Scientist: An arginine stands out among the aspartates in this site on the NPH3 domain-containing protein from Pseudomonas. The target sequence is: MIIPIQRLSPDTLQRLIEDFVSRDGTDNGDESTESQKVTRVRAELDAGSAVIYYDAEFSQCILAARDQVPPEMIRAWHEEQLS

The starting antibody Fv, numbered sequentially along each chain, is: VH: EVQLVESGGDLVKPGGSLKLSCAASRFLFSLYGMSWVRQTPDKRLEWVATIKSDGSKKYYPDSVKGRFTISRDNAKNTLYLQMSSLRSEDTAMYYCARIDKKSMGYWGQGTSVTVSS VL: DVVMTQTPLSLPVSLGDQASISCRSSQSLVDSDGNNYLHWYLQKPGQSPKVLMYKASNRFSGVSDRFSGSGSGTDFTLKISRVEAEDLGVYFCSQTYHSPLTFGAGTKLELK

Predicted structure:
């Protein structure tokens, strides 16, 4: 189930963004700072190119790029928006 | 509970090749960067390789660059380390690790590689 | 390469003691946002390493509040407020700010 960012507290949203930017790799001194990455992810969430969804299998909220989300979940969310 | 299980460790001669596997379960493997870290017989830990969640970038220290290749198959939830031109100093316990908080957040039990004549 | 120097290399304790382990890096580990990319791991006898602390002072989920981390830049400390038997093993610090990623040599926490 995709969760609108407006339904999350600012602290929860910030923690999900920080988790997202810190799980893909370690820094190598040449990449953007974590703060710069957080700013970019906030823009991606506003644009819809990143989403937050609830994963029932692991009982947790996950921030991911839209293309990393199962297509059936995207379709179910889109159908809910029509109601 | 994140689960990581390494396999493929063996006794090999110098100059030989070996491919290690790490089977991942109980988490969404394709969302996480992964690393290989080895522990040498003197118990020191040495980073070996890192791969981004989509496989788009790979990183190595100079000690293994050109000899080792990290790879992943996200459809099979498996991380790999292809090792070639093995040397005695590559003798170690090899761990796979999931990246969390820019750290090695979860480690497997390891697979043992011995390079000896 | 960034050298991580741990002291002491061996730390004999009695159960219930407070313990303190130092880690120094040859280069700064703090970024412009104030994040310190210094992490602590515990390897218990016969086990693989397990993360305790990330970014100097943050406990990983499930880690006892008896553990606390402090420091910034090049000097870092891990403290155990009351040592228990399950705390025995080898403690490693590690940095993930500079390439290559590097580890300290370890501090063995053992009973007197």
């Amino acid at each position: 189930m995709i969760i609108p960012i407006q339904r999350l507290s600012p602290d929860t949203l910030q923690r999900l963004i920080e988790d997202f930017v810190s799980r893909d790799g370690t820094d190598n001194g040449d990449e953007s700072t974590e703060s710069q990455k957080v700013t970019r992810v906030r823009a991606e969430l506003d644009a819809g190119s990143a989403v937050i969804y609830y994963d029932a299998e692991f009982s947790q909220c996950i921030l991911a790029a839209r293309d990393q989300v199962p297509p059936e979940m995207i379709r179910a969310w889109h159908e809910e928006q029509l109601s | 509970e994140v689960q990581l299980v390494e396999s493929g460790g063996d006794l090999v001669k110098p100059g030989g090749s070996l491919k290690l596997s790490c089977a991942a379960s109980r988490f969404l493997f394709s969302l996480y960067g992964m690393s290989w870290v080895r522990q040498t017989p003197d118990k020191r830990l040495e980073w070996v390789a890192t791969i981004k969640s989509d496989g788009s970038k790979k990183y190595y220290p100079d000690s293994v660059k050109g000899r080792f290749t990290i790879s992943r198959d996200n459809a099979k939830n498996t991380l790999y380390l292809q090792m070639s031109s093995l040397r005695s100093e590559d003798t170690a316990m090899y761990y796979c690790a999931r990246i969390d908080k820019k750290s090695m957040g979860y480690w497997g039990q390891g697979t043992s590689v011995t390079v000896s004549s | 390469d960034v050298v991580m120097t741990q002291t002491p290399l061996s730390l004999p304790v009695s159960l219930g003691d407070q313990a303190s382990i130092s880690c120094r890096s040859s280069q700064s580990l703090v970024d412009s946002d104030g994040n310190n990319y210094l992490h602590w791991y515990l390897q218990k006898p016969g086990q693989s390493p397990k993360v305790l602390m990330y970014k100097a002072s943050n406990r990983f989920s499930g880690v006892s509040d008896r553990f606390s981390g402090s420091g910034s830049g090049t000097d870092f400390t891990l403290k155990i407020s009351r040592v228990e038997a399950e705390d025995l093993g080898v403690y490693f610090c590690s940095q993930t700010y500079h390439s290559p990623l590097t580890f300290g040599a370890g501090t063995k926490l053992e009973l007197k």

Colleague: That arginine is target R23, near the end of a helix that leads into an acidic loop. All the complexes here are models, so both structures and outcomes are computed rather than measured.

Scientist: What does the first trial, light S99P, do?

Colleague: It scores level with the starting design, which remains the incumbent. Proline rests against target N28 much as the CDR-L3 serine does. Heavy K102 loses its salt bridge to target D27, with no evident net cost.

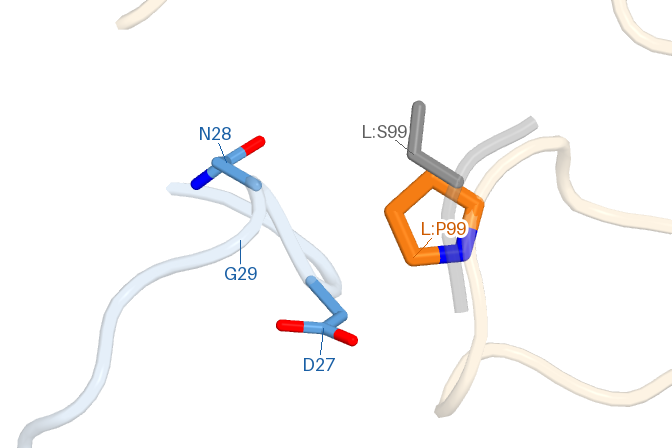
Light S99P is shown near target D27, N28 and G29, with the old side chain gray, the new one orange and target residues blue. Each close-up shows one of several predicted models, with close polar atoms joined by dashes; the discussion ignores those that don't recur across predictions.

Scientist: And heavy L28K/G33L/Y59F?

Colleague: That is a predicted loss. In the incumbent, heavy L28 lies against target F58 and I62, heavy G33 shares a backbone hydrogen bond with target R23, and heavy Y59 grazes the acidic loop. The variant cannot be placed reliably, so its contacts are unknown and no single substitution takes the blame.

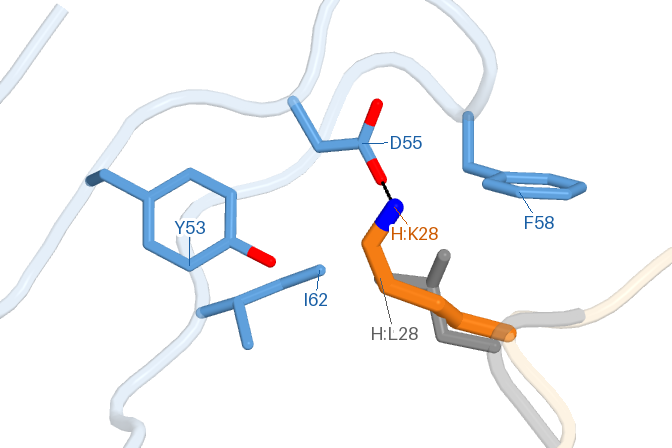
Heavy L28K is shown with target Y53, D55, F58 and I62.

Scientist: How does heavy M104Q fare?

Colleague: It scores below the incumbent. This CDR-H3 methionine only brushes target T26, and the variant's binding geometry is uncertain, so the contacts leave the loss unexplained.

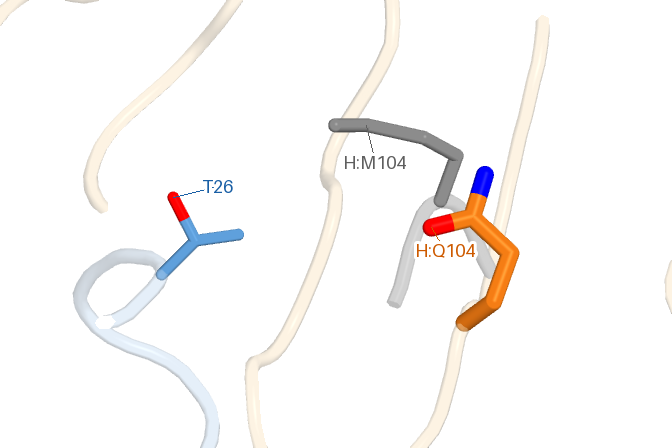
Heavy M104Q is overlaid on the earlier design's pose beside target T26.

Scientist: What about heavy S53R?

Colleague: It brings a large predicted gain and becomes the incumbent. The CDR-H2 serine already hydrogen-bonds to target D24. Arginine keeps the backbone bond, adds a salt bridge to that aspartate, and reaches target F20, lying against it and hydrogen-bonding to its backbone. Its combination of length and positive charge probably explains the gain.

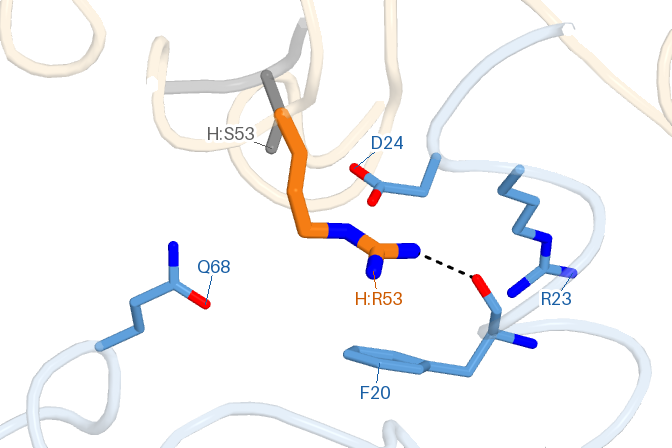
Heavy S53R is shown with target F20, R23, D24 and Q68.

Scientist: What happens with heavy Y59W/D100L/K101R?

Colleague: The modelled interaction gets much weaker. Heavy W59 adds a hydrogen bond to the backbone of target N28, and heavy R101 preserves the lysine's salt bridge to target D19. Heavy L100, however, sets a hydrocarbon against target R23, where aspartate offered a nearby negative charge, and heavy R53 now sits close to that same arginine. Uncompensated positive charge may be the problem, though the trial isolates no substitution.

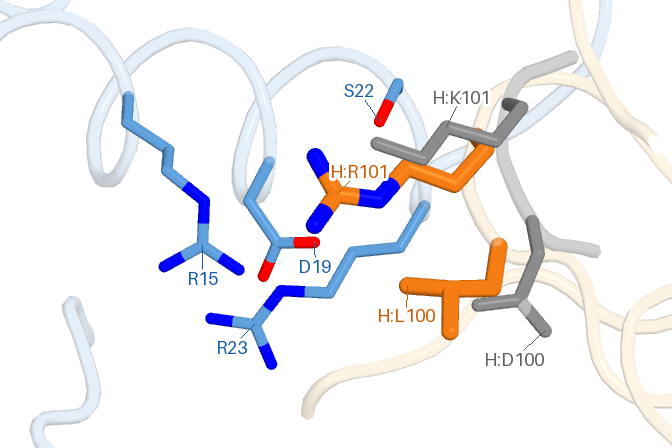
Heavy D100L/K101R is shown with target R15, D19, S22 and R23.

Scientist: And heavy L28K/L31Y with light T96A?

Colleague: This set scores above the incumbent and is carried forward. In CDR-H1, heavy K28 retains the leucine's contacts with target F58 and I62 while adding a salt bridge to target D55. Heavy Y31 extends the leucine's contact with target I62 to target F20, R23 and L63, hydrogen-bonding to the backbone of the last. Light A96 has less contact with target T26 than threonine does, and heavy D100 gains a salt bridge to target R23. The CDR-H1 changes look helpful, but the credit belongs to the set.

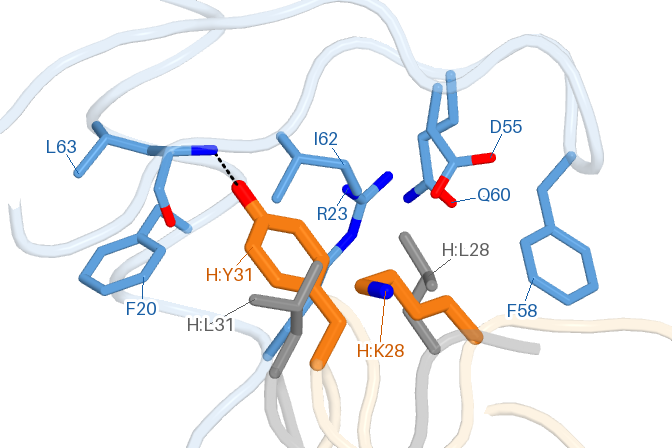
Heavy L28K/L31Y is shown with target F20, R23, D55, F58, I62 and L63.

Scientist: What comes of heavy K102N?

Colleague: The prediction hardly moves, and the incumbent stays. Asparagine keeps the backbone pairing with target S22 and replaces the salt bridge to target D27 with hydrogen bonds to that residue and the backbone of target G25. A neutral polar side chain seems sufficient here.

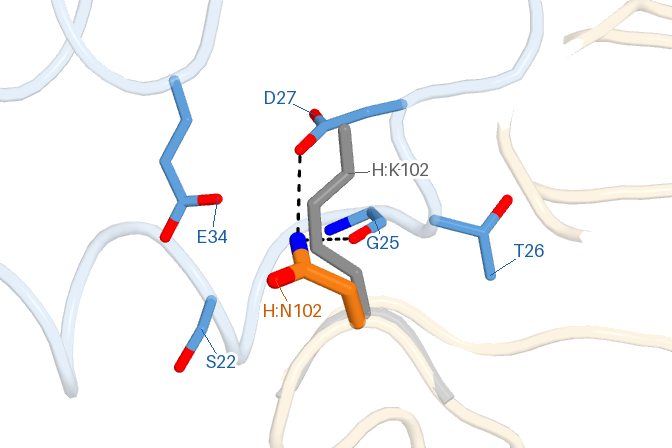
Heavy K102N is shown with target S22, G25, T26, D27 and E34.

Scientist: How about heavy Y31E?

Colleague: It is predicted to destabilize the complex. Of the tyrosine's partners, glutamate keeps only target I62, and the salt bridge between heavy D100 and target R23 also disappears. This largely hydrophobic patch appears to suit an aromatic ring better than a carboxylate.

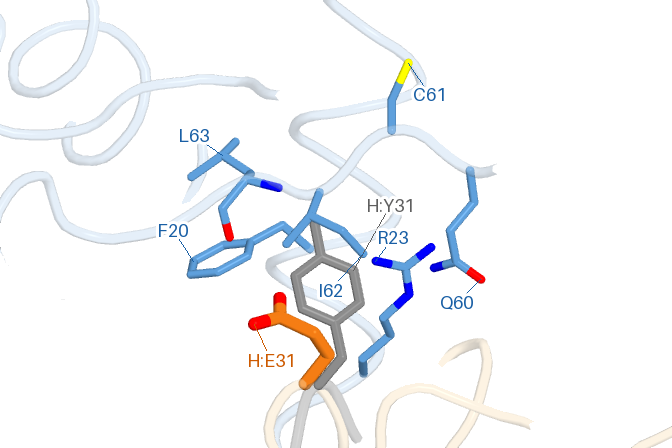
Heavy Y31E is shown with target F20, R23, I62 and L63.

Scientist: And heavy G33S?

Colleague: The predicted loss is large. Serine keeps the glycine's backbone bond to target R23 and even adds a hydrogen bond to the backbone of target D24. But heavy R53 loses its backbone bond to that aspartate, and heavy Y32 its bond to target Q60. Even a small side chain here may crowd its neighbors.

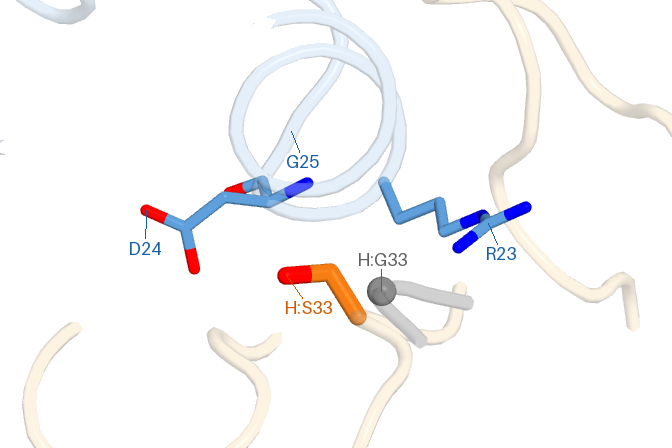
Heavy G33S is shown with target R23, D24 and G25.

Scientist: What does light Y37R do?

Colleague: It is predicted to stabilize the complex and becomes the incumbent. The CDR-L1 tyrosine's hydrogen bond to target E34 gives way to one from arginine to the backbone of target D27. Light D33 gains bonds to the backbone of target E34 and S35, and heavy M104 settles against target T26. Positive charge plausibly suits this acidic stretch.

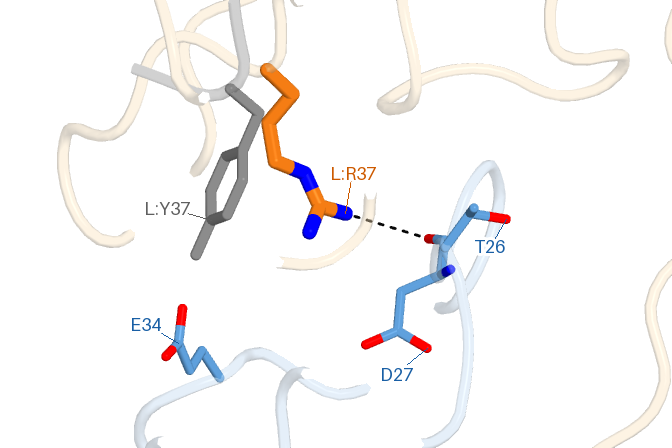
Light Y37R is shown with target T26, D27 and E34.

Scientist: How does heavy I99N/D100Q/M104L compare?

Colleague: It scores far below the incumbent. Heavy I99 spans target R23, G25 and T26, whereas asparagine retains only the glycine contact. Heavy Q100 gives up the salt bridge to target R23, while heavy L104 still meets target T26. Lost packing and lost charge pairing could both contribute.

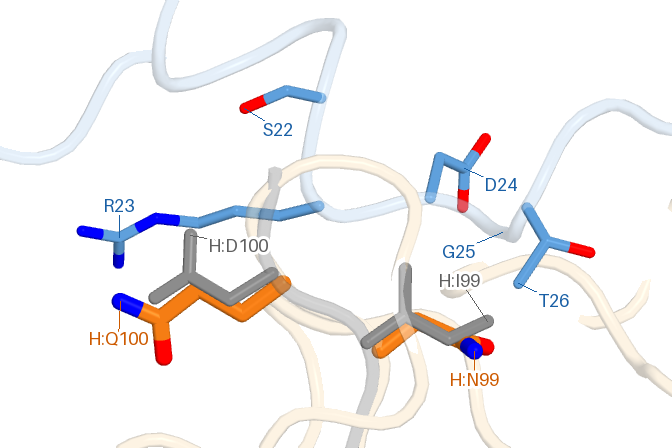
Heavy I99N/D100Q is shown with target S22, R23, D24, G25 and T26.

Scientist: What about heavy Y32L with light R37K/P100T?

Colleague: It scores about the same, so the incumbent holds. Heavy L32 touches target R23 as tyrosine does, and light T100, like proline, only skims target N28. Light K37 loses the arginine's hydrogen bond and finds no lasting partner. Its retained charge, or new hydrogen bonds from heavy K102 and light S99, may compensate.

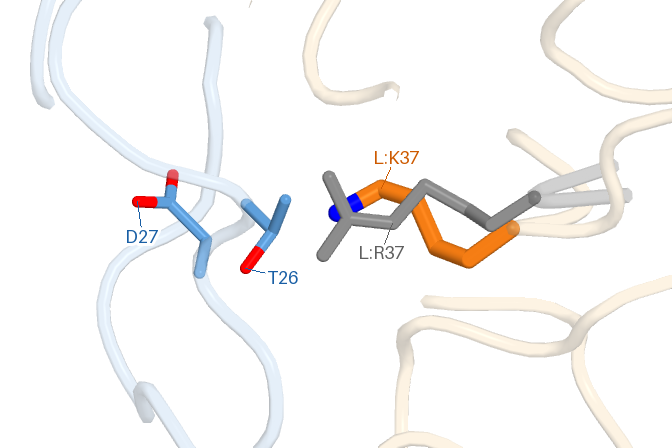
Light R37K is shown with target T26 and D27.

Scientist: And heavy G33L/R53V with light A96R?

Colleague: That gives a large predicted loss. No dependable bound arrangement emerges, so only the old contacts offer clues. Valine cannot reproduce the salt bridge from heavy R53 to target D24, and heavy L33 adds bulk where even serine is disfavored. Light A96 only grazes the target loop, and the effect of arginine there cannot be separated from the others.

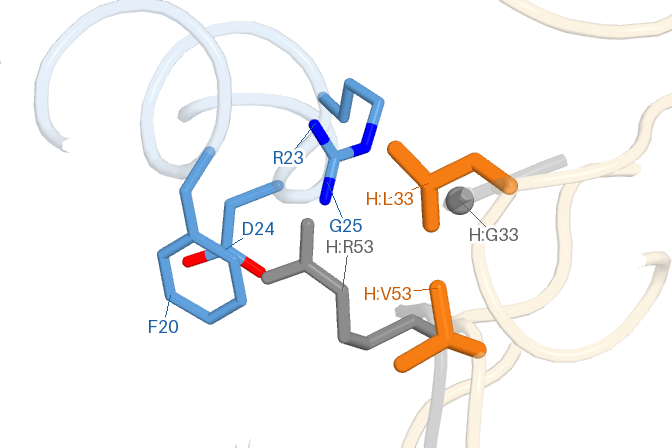
Heavy G33L/R53V is shown with target F20, R23, D24 and G25.

Scientist: What happens with heavy S103P?

Colleague: The modelled interaction gets weaker. Serine makes marginal contact with target T26, and proline has no persistent target contact. Its neighbors, heavy K102 and M104, both lose their packing against that threonine, suggesting that the rigid ring reshapes CDR-H3.

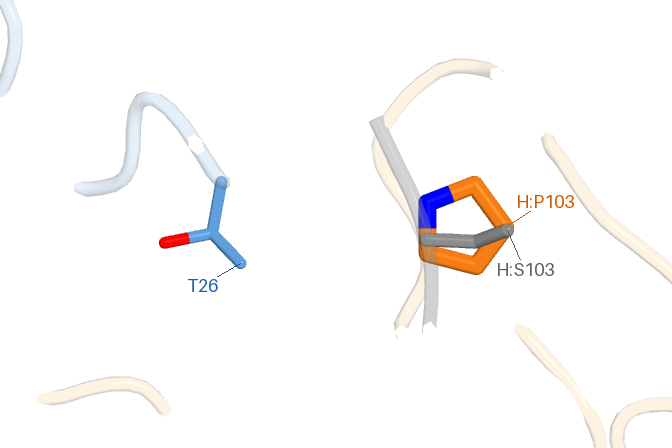
Heavy S103P is shown with target T26.

Scientist: How does heavy R53N fare?

Colleague: It is predicted to destabilize the complex greatly. Asparagine retains the backbone bond to target D24 but loses the salt bridge and the reach to target F20. The salt bridges from heavy D100 to target R23 and heavy K101 to target D19 go too. Like serine, it seems to lack the length and charge this position favors.

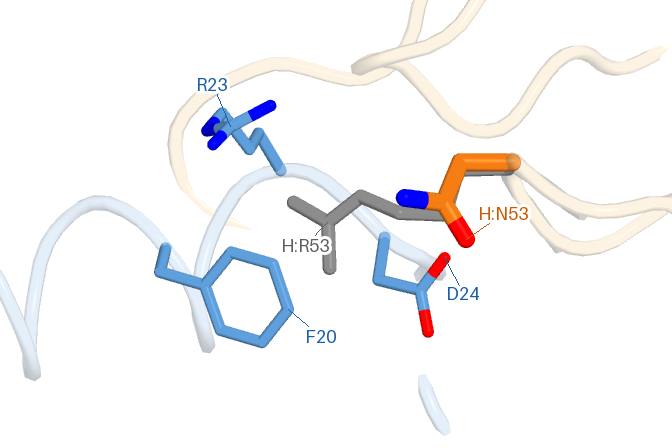
Heavy R53N is shown with target F20, R23 and D24.

Scientist: Which design is best overall?

Colleague: The one carrying heavy L28K/L31Y/S53R and light Y37R/T96A, which scores far above the start and has a confidently predicted interface. Its sequence is: VH: EVQLVESGGDLVKPGGSLKLSCAASRFKFSYYGMSWVRQTPDKRLEWVATIKRDGSKKYYPDSVKGRFTISRDNAKNTLYLQMSSLRSEDTAMYYCARIDKKSMGYWGQGTSVTVSS VL: DVVMTQTPLSLPVSLGDQASISCRSSQSLVDSDGNNRLHWYLQKPGQSPKVLMYKASNRFSGVSDRFSGSGSGTDFTLKISRVEAEDLGVYFCSQAYHSPLTFGAGTKLELK

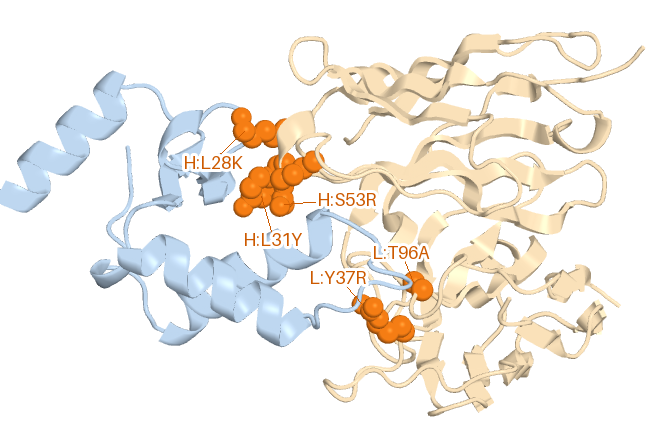
The whole final complex is shown with the target pale blue, the binder pale orange and side chains that differ from the start as orange spheres.

Scientist: So what does this target want from a binder?

Colleague: The predictions favor a close fit around target R23 and D24. Single substitutions support arginine at heavy 53 to reach target F20 and D24, glycine at heavy 33 beside the target backbone, tyrosine at heavy 31 on the hydrophobic patch, and arginine at light 37 by the acidic loop. Combined trials suggest, less firmly, lysine at heavy 28 for target D55, a hydrophobic side chain at heavy 99, and an acid at heavy 100 for target R23. Heavy 101 and 102 pair with the backbone of target S22, and heavy 102 tolerates neutral asparagine.

The models disfavor added bulk at heavy 33, short neutral side chains at heavy 53, glutamate at heavy 31, proline at heavy 103 and glutamine at heavy 104, even though those last two positions have little direct contact with the target.